# Reading a Basic Patch: Nanobody Variants Against a FeoA-like Domain

An arginine on a helix gives this site its character. It stands beside a histidine and close to a phenylalanine, and a nearby loop carries more positive charge. A binder here must satisfy that charge while also covering a greasy strip made by a methionine and a leucine.

The target is the ferrous iron transporter FeoA-like domain-containing protein from Marispirochaeta, and the binder is a nanobody. Every structure and every effect on binding described here was computed by a prediction model; none was measured in a laboratory.

Target sequence: MRHSDGNTMMTLRTPADLRTGRSCRVSALGKGRSFRARMVSLGIRPGAILTVVGGHGAGPRLLQVGPQRVMIGAEMVRHIFVTEEPYNE

Starting nanobody sequence: EVQLVESGGGLVQPGGSLRLSCAASGRTSSLDAVGWFRQAPGQEREFVALIRLSDGSTDYSDSAKGRFTISRDNAKNTVYLQMNSLKPEDTGVYFCAARDNTPRGNTYWGQGTQVTVSS

In silico complex, binder last:
């Protein structure tokens, strides 16, 4: 019966695909184990909420992660897969 | 809307090669990226490779880099993953995923194709 609905929670979107001010939830991390460990140490783990604070185009992104802001380089940000959160909620 | 069908999986010995295909049908003109993920039993689905349809740029996981190549054939609405130098740890179900260019960025998934690397 179900063949793709369980997969709609994972997306190919990244914070680089969102406009400034939008929030998103981390669904997966790419690259490898060491990249994932680095992201987790910054609070960027599956389930975490990120807000895009700055950046555009092919450049890096400034992300709000809990109480802190972190700058994630352009290549690295393309390996943070996210689901966009609704506005104001 | 968009349907994705993977093919090309199979049983192969370590060091071997396979080419996976992801055929897209439906409203494919709005797709702006296609990628591959894989999942072994009891593990999380992990990223393998992505190709952006606007400019052909690609991204690879650390484990795929240097061994796998993602490419596309626009005439056939098909994306390929050429997998060389396969290792037992590459074993898993490989899923194709595609993203459209709408503001919500819908993502579509195929059913998966099994790849088994075993002596």
């Amino acid at each position: 019966m179900r063949h793709s609905d369980g997969n709609t929670m994972m997306t190919l979107r990244t914070p680089a695909d969102l406009r400034t001010g939008r929030s998103c939830r981390v669904s997966a991390l790419g690259k490898g184990r060491s990249f994932r460990a680095r992201m987790v140490s910054l609070g960027i783990r599956p389930g975490a909420i990120l807000t895009v604070v700055g950046g555009h185009g092919a450049g890096p992104r400034l992300l709000q992660v809990g109480p802190q802001r972190v700058m994630i380089g352009a290549e690295m940000v393309r390996h943070i897969f996210v689901t966009e959160e609704p506005y104001n909620e | 809307e968009v349907q994705l069908v993977e093919s090309g999986g199979g049983l192969v010995q370590p060091g071997g090669s396979l080419r996976l295909s992801c055929a897209a049908s439906g409203r494919t003109s709005s797709l702006d990226a296609v990628g591959w993920f894989r999942q072994a039993p009891g593990q999380e689905r992990e990223f393998v490779a992505l190709i952006r349809l606007s400019d052909g740029s690609t991204d690879y996981s650390d484990s795929a880099k240097g061994r796998f190549t993602i490419s596309r054939d626009n005439a056939k609405n098909t994306v390929y993953l050429q997998m060389n130098s396969l290792k037992p740890e590459d074993t898993g179900v490989y899923f194709c995923a595609a993203r459209d260019n709408t503001p919500r960025g819908n993502t579509y998934w195929g059913q998966g194709t099994q790849v088994t690397v075993s002596s």

Residues are numbered sequentially along each chain shown, not by an antibody scheme. The arginine is the target's Arg78; the greasy strip is its Met10 and Leu12. In the starting model, the binder's Asp59 formed a salt bridge with Arg78, and its Asp62 formed another with the target's Lys31. Binder residues Phe37 and Phe47 covered hydrophobic surface, while Arg99 reached the target's Asp17. Each variant below is compared with the parent sequence, meaning the best design so far, and its swaps are carried forward only if it improves on that parent.

## L50F

The L50F variant changed one CDR2 residue, and the modelled interface deteriorated sharply. Leu50 had rested against the target's Leu12. With Phe50, the model found no dependable placement, so no new contacts can be read. Phenylalanine is also hydrophobic, so its extra bulk may have been the difficulty.

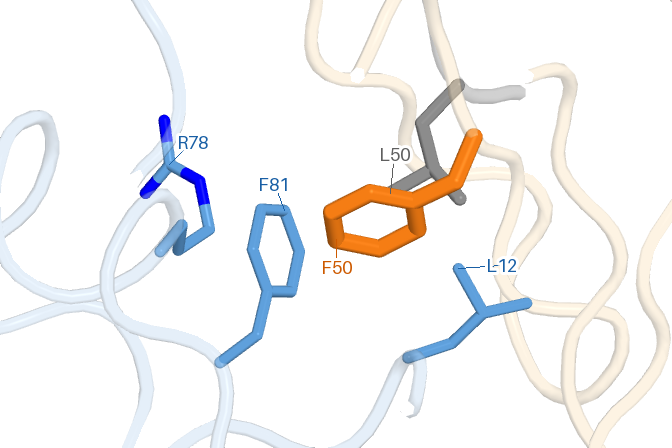
Close-up of L50F, with the old side chain in gray, the new one in orange and the target's Leu12, Arg78 and Phe81 in blue. The close-ups each come from a single predicted structure, whose polar contacts are dashed; the text counts only contacts that most of the models share.

## D59K

D59K, also in CDR2, caused a large deterioration in the modelled interface. Asp59 had touched the target's Arg78 and formed a salt bridge with it. Lys59 reverses the charge, and the predicted complex lost its reliable arrangement. Repulsion between lysine and arginine is a likely contributor.

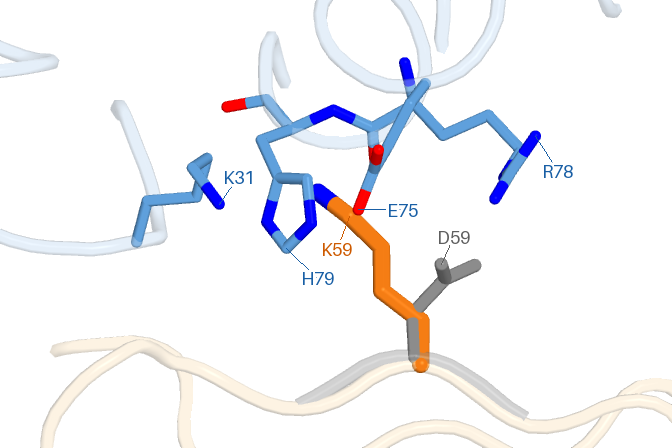
The D59K variant laid onto the earlier design's pose, with the target's Lys31, Glu75, Arg78 and His79 drawn.

## R99Y with R104D

This variant joined two CDR3 swaps, R99Y and R104D, and its modelled interface was far poorer than the parent's. Arg99 had hydrogen-bonded to the backbone of the target's Leu12, touched Leu12 and Arg13, and formed a salt bridge with Asp17. Arg104 had contributed a hydrogen bond from its own backbone to Arg13. Neither replacement could be placed with confidence. Tyrosine cannot supply arginine's positive charge, but the pairing leaves the blame undivided.

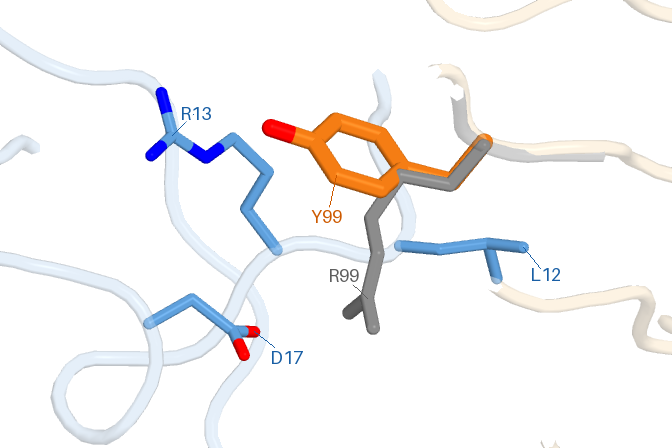
Close-up of R99Y laid onto the earlier design's pose, with the target's Leu12, Arg13 and Asp17 drawn.

## G35P with R99H

Here G35P in CDR1 accompanied R99H in CDR3, and again the modelled interface deteriorated greatly. Gly35 had made only slight contact with the target's Leu12, whereas Arg99 held Leu12 and Asp17. The new arrangement was too uncertain to interpret. Histidine is shorter than arginine and often uncharged, which may have weakened the link to Asp17, though proline could equally have been responsible.

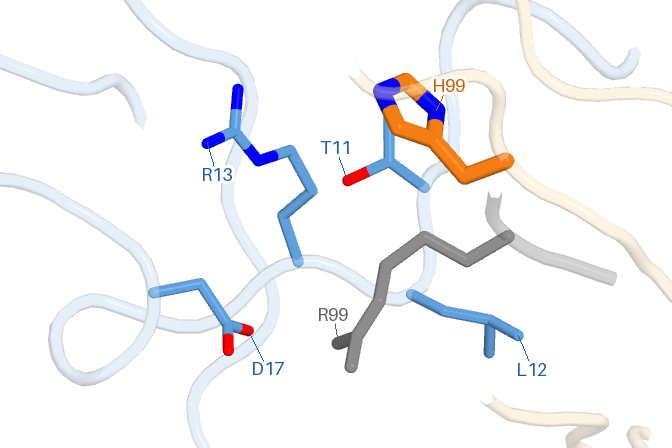
Close-up of R99H laid onto the earlier design's pose, with the target's Thr11, Leu12, Arg13 and Asp17 drawn.

## L50G

The L50G variant emptied the CDR2 position, and the modelled interface fell far below that of the parent sequence. Leu50's contact with the target's Leu12 had no replacement, since glycine has no side chain to offer, and the predicted pose became unreliable. Loss of hydrophobic cover is a reasonable inference.

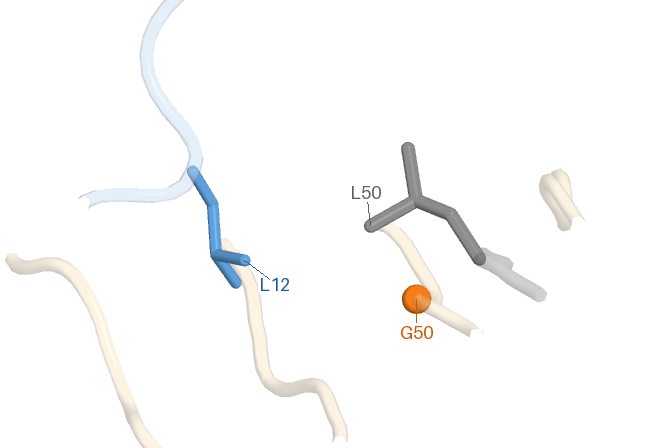
Close-up of L50G, with the target's Leu12 drawn.

## P103S

With P103S in CDR3, the modelled interface was essentially unchanged, and Pro103 was kept. Its backbone had hydrogen-bonded to the target's Arg13. Ser103 made only light contact with Arg13 and Glu84. The lost hydrogen bond therefore appears to have carried little weight in the prediction.

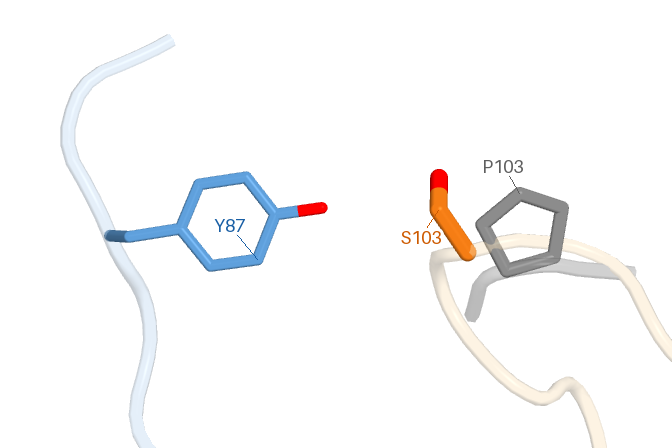
Close-up of P103S, with the target's Tyr87 drawn.

## D59Y

D59Y brought a steep deterioration in the modelled interface. Asp59 had paired with the target's Arg78, but the model could not place the Tyr59 variant dependably. Tyrosine can offer an aromatic ring and a hydroxyl group, yet no negative charge. That missing charge probably mattered.

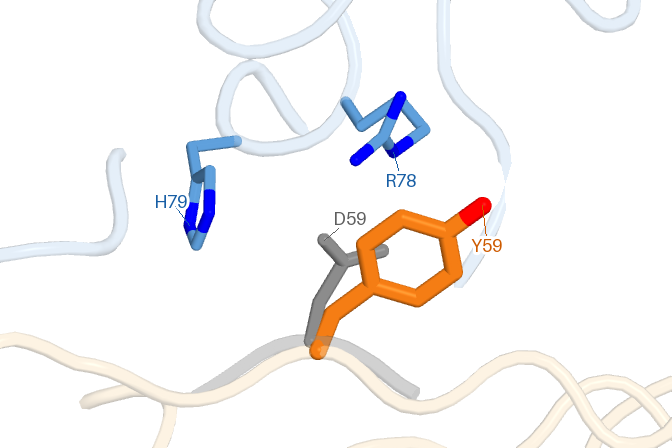
The D59Y variant laid onto the earlier design's pose, with the target's Arg78 and His79 drawn.

## L50K with G105Q

L50K in CDR2 and G105Q in CDR3 were made together, and the modelled interface improved greatly; both swaps entered the parent sequence. Leu50 had covered the target's Leu12. Lys50 instead hydrogen-bonded to the backbone of Arg78 and lay against Phe81, despite sitting near Arg78's like charge. Gly105 had only grazed Arg13, while Gln105 touched it and formed a hydrogen bond. The binder's Arg52 also no longer crowded Arg78. New polar contacts from both side chains may have helped, but their shares cannot be separated.

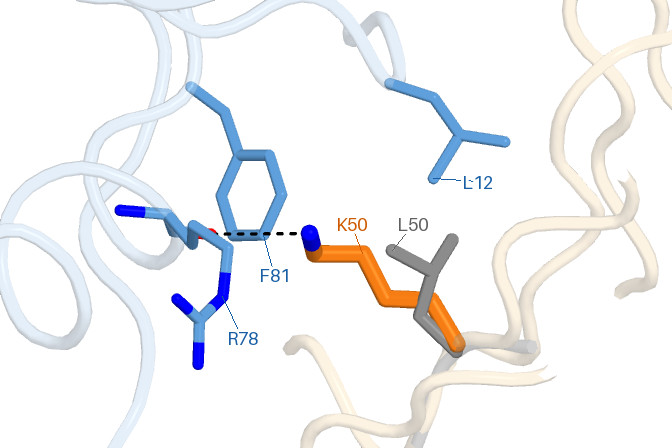
Close-up of L50K, with the target's Leu12, Arg78 and Phe81 drawn.

## A98V

A98V, a small enlargement in CDR3, led to a large deterioration in the modelled interface. Ala98 had made slight contact with the target's Leu12. Once valine replaced it, the complex had no trustworthy pose. The added bulk may have been hard to accommodate at this point.

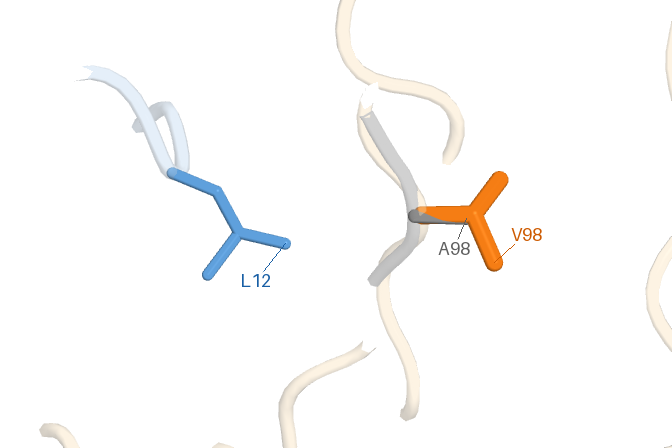
The A98V variant laid onto the earlier design's pose, with the target's Leu12 drawn.

## R104P

The R104P variant left the modelled interface about where it was, so Arg104 remained. Arg104's backbone had hydrogen-bonded to the target's Arg13; Pro104 had no lasting contact with the target. As at position 103, a backbone link to Arg13 seems to have been dispensable.

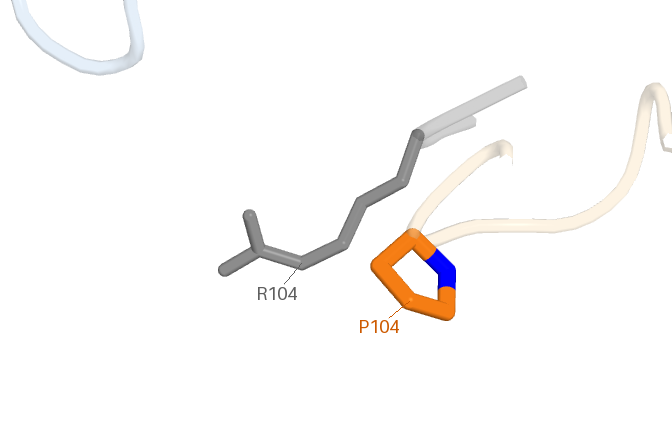
Close-up of R104P, with the old binder laid onto the new pose and no target residue close enough to be drawn.

## S57R with P103A

S57R in CDR2 and P103A in CDR3 formed the next variant, and the modelled interface improved, so both were carried forward. Ser57 had no lasting contact with the target, whereas Arg57 lay against Arg78. Ala103, like Pro103 before it, only brushed Arg13. Two neighboring positive charges would ordinarily repel, so the contacts do not readily explain the gain, nor do they show which swap earned it.

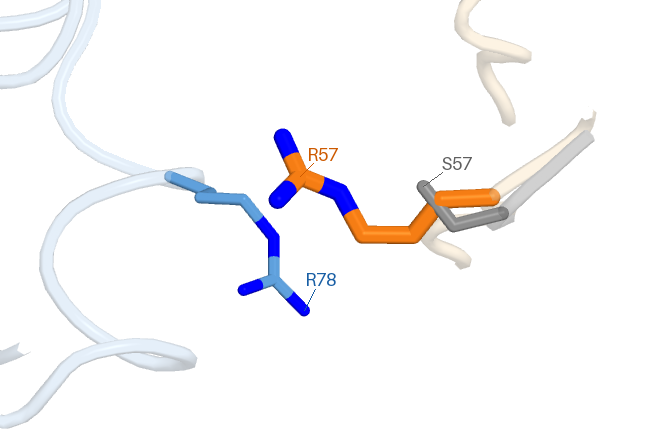
Close-up of S57R, with the target's Arg78 drawn.

## R57Q with D59E

Two CDR2 swaps, R57Q and D59E, produced a severe deterioration in the modelled interface. Gln57 retained only a faint contact with the target's Arg78. Glu59 kept the salt bridge to Arg78 and added a hydrogen bond to His79, while the binder's Lys50 lost its contact with Arg78. Preserving the negative charge was evidently not enough for this combination. Glutamate's greater length or the loss of Arg57 could be involved.

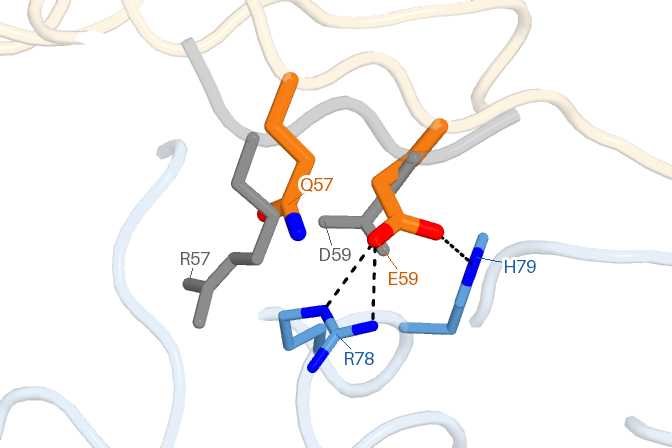
Close-up of D59E and R57Q, with the target's Arg78 and His79 drawn.

## R52D

R52D, again in CDR2, made the modelled interface worse. Arg52 had no lasting contact with the target, and Asp52 gained a salt bridge with Arg78. Elsewhere, the binder's Glu46 lost its salt bridge with the target's Arg36, and Lys50 left Phe81, touching Leu12 instead. The new charge pair may not have repaid those losses.

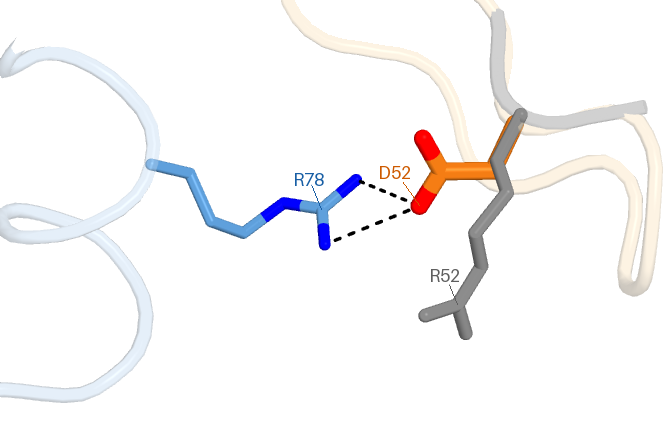
Close-up of R52D, with the target's Arg78 drawn.

## G35I with R99Y

The combination of G35I in CDR1 and R99Y in CDR3 sent the modelled interface into a large deterioration. Gly35 had only skimmed the target's Leu12, while Arg99 joined Leu12 to Asp17. No firm position emerged for either new side chain. Tyrosine's lack of positive charge is a plausible weakness, but isoleucine's added bulk confounds the comparison.

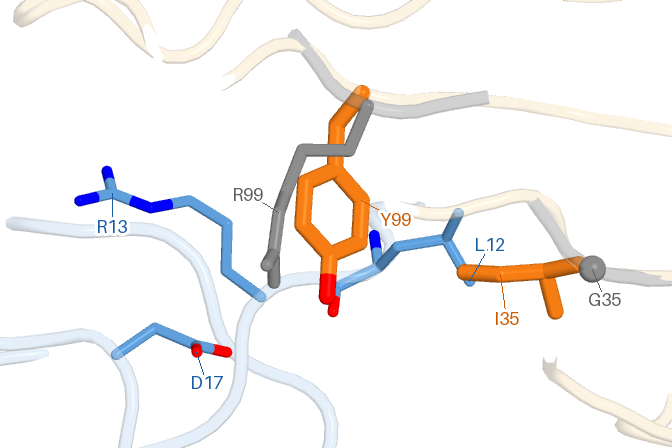
Close-up of R99Y and G35I laid onto the earlier design's pose, with the target's Leu12, Arg13 and Asp17 drawn.

## R57D with A97L

R57D in CDR2 and A97L in CDR3 together worsened the modelled interface. Asp57 exchanged Arg57's like-charge approach to the target's Arg78 for a salt bridge, and Leu97 spread from Leu12 onto Met10 and Thr11. Both changes look favorable in isolation. However, the binder's Phe37 lost Leu12, Glu46 lost Arg36 and Lys50 lost contact with Arg78. A shifted balance of contacts may explain the result, without identifying the responsible swap.

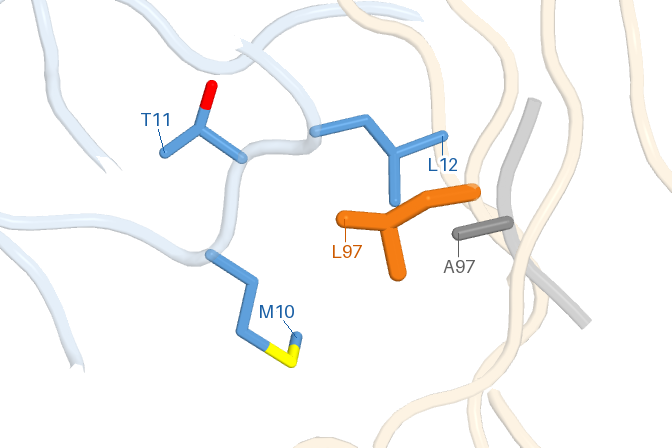
Close-up of A97L, with the target's Met10, Thr11 and Leu12 drawn.

## R57Q with D59L

With R57Q and D59L in CDR2, the modelled interface was much worse than the parent's. Gln57 formed a hydrogen bond with the target's Arg78. Leu59 touched Arg78 and His79 but, being uncharged, could not maintain the salt bridge. Lys50 also lost its hydrogen bond to Arg78's backbone. Removing the negative charge probably hurt, although R57Q changed the same neighborhood.

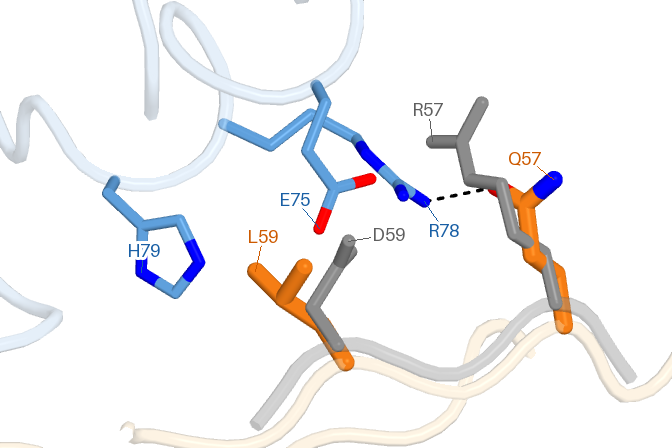
Close-up of D59L and R57Q, with the target's Glu75, Arg78 and His79 drawn.

## R99S

R99S tested this CDR3 position alone, and the modelled interface deteriorated, though less drastically than in the paired variants there. Arg99 had hydrogen-bonded to the backbone of the target's Leu12 and bridged to Asp17. Ser99 merely grazed Leu12 and Arg13. A new salt bridge from the binder's Asp32 to Arg13 did not offset the change. Serine is short and uncharged, which fits the loss.

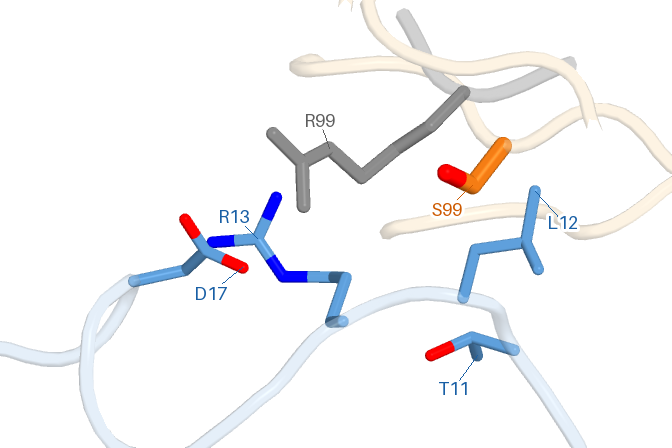
Close-up of R99S, with the target's Thr11, Leu12, Arg13 and Asp17 drawn.

## A33V

A33V, a single CDR1 swap, improved the modelled interface and was carried forward. Both Ala33 and Val33 made only slight contact with the target's Leu12. Meanwhile, Lys50 came near Arg78's like charge, and Arg104's backbone lost its hydrogen bond to Arg13. These contacts do not explain the improvement.

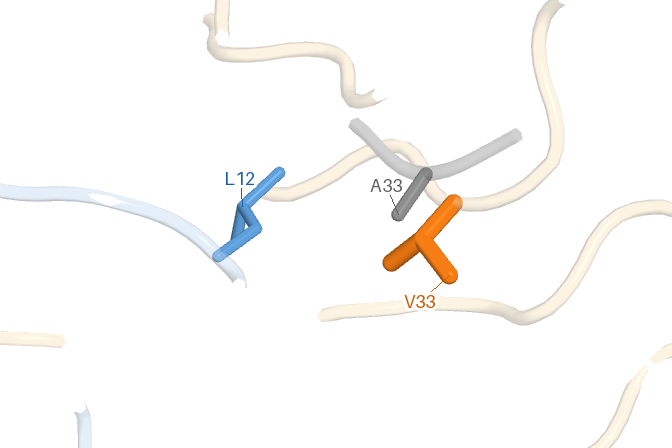
Close-up of A33V, with the target's Leu12 drawn.

## The resulting nanobody

The A33V variant was the best overall, with a confident predicted interface and a large modelled improvement over the start. It carried A33V, L50K, S57R, P103A and G105Q.

Final nanobody sequence: EVQLVESGGGLVQPGGSLRLSCAASGRTSSLDVVGWFRQAPGQEREFVAKIRLSDGRTDYSDSAKGRFTISRDNAKNTVYLQMNSLKPEDTGVYFCAARDNTARQNTYWGQGTQVTVSS

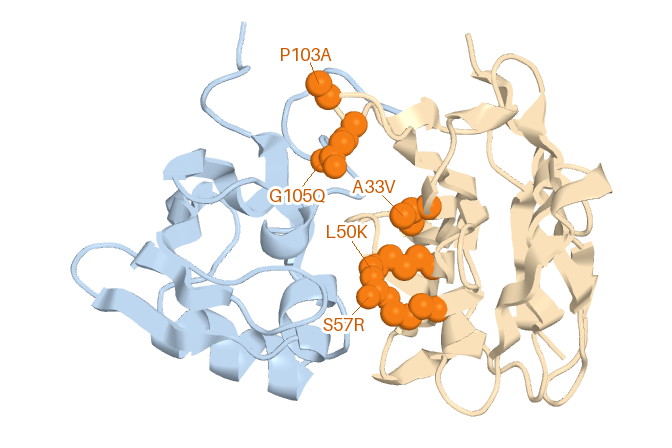
The whole final complex, with the target in pale blue, the binder in pale orange and the side chains that differ from the start as orange spheres.

## What this target wants from a binder

The predictions favor aspartate at binder position 59, facing the target's Arg78. Lysine and tyrosine each failed there alone; glutamate and leucine also failed, but only alongside R57Q. Negative charge appears useful, yet adding it elsewhere is no guarantee: R52D gained a salt bridge to Arg78 and still lost ground.

Position 99 favors a long, positively charged arginine that can reach Asp17 and the backbone of Leu12. Serine alone was worse. Tyrosine and histidine also fared badly, but always with another swap.

At position 50, a long polar lysine is favored over phenylalanine or glycine, with the caution that its success came with Gln105. That glutamine offers polar contact to Arg13. Arginine at position 57 belongs to the favored sequence, but its benefit was never separated from P103A.

Small size is favored at position 98, where valine was costly, while valine at position 33 was beneficial for reasons the contacts leave open. Positions 103 and 104 seem more tolerant: P103S and R104P changed little, so backbone hydrogen bonds to Arg13 need not be protected at all costs.

Around these positions, the final model keeps Phe37 on Met10 and Leu12, Phe47 on Gly30, His79 and Phe81, and Asp62 paired with Lys31. These residues were not varied, so keeping them is a sensible default rather than a tested rule. The main things to avoid are losing the charge at 59 or 99, adding bulk at 98, and judging a swap by one attractive new contact while overlooking what moves elsewhere.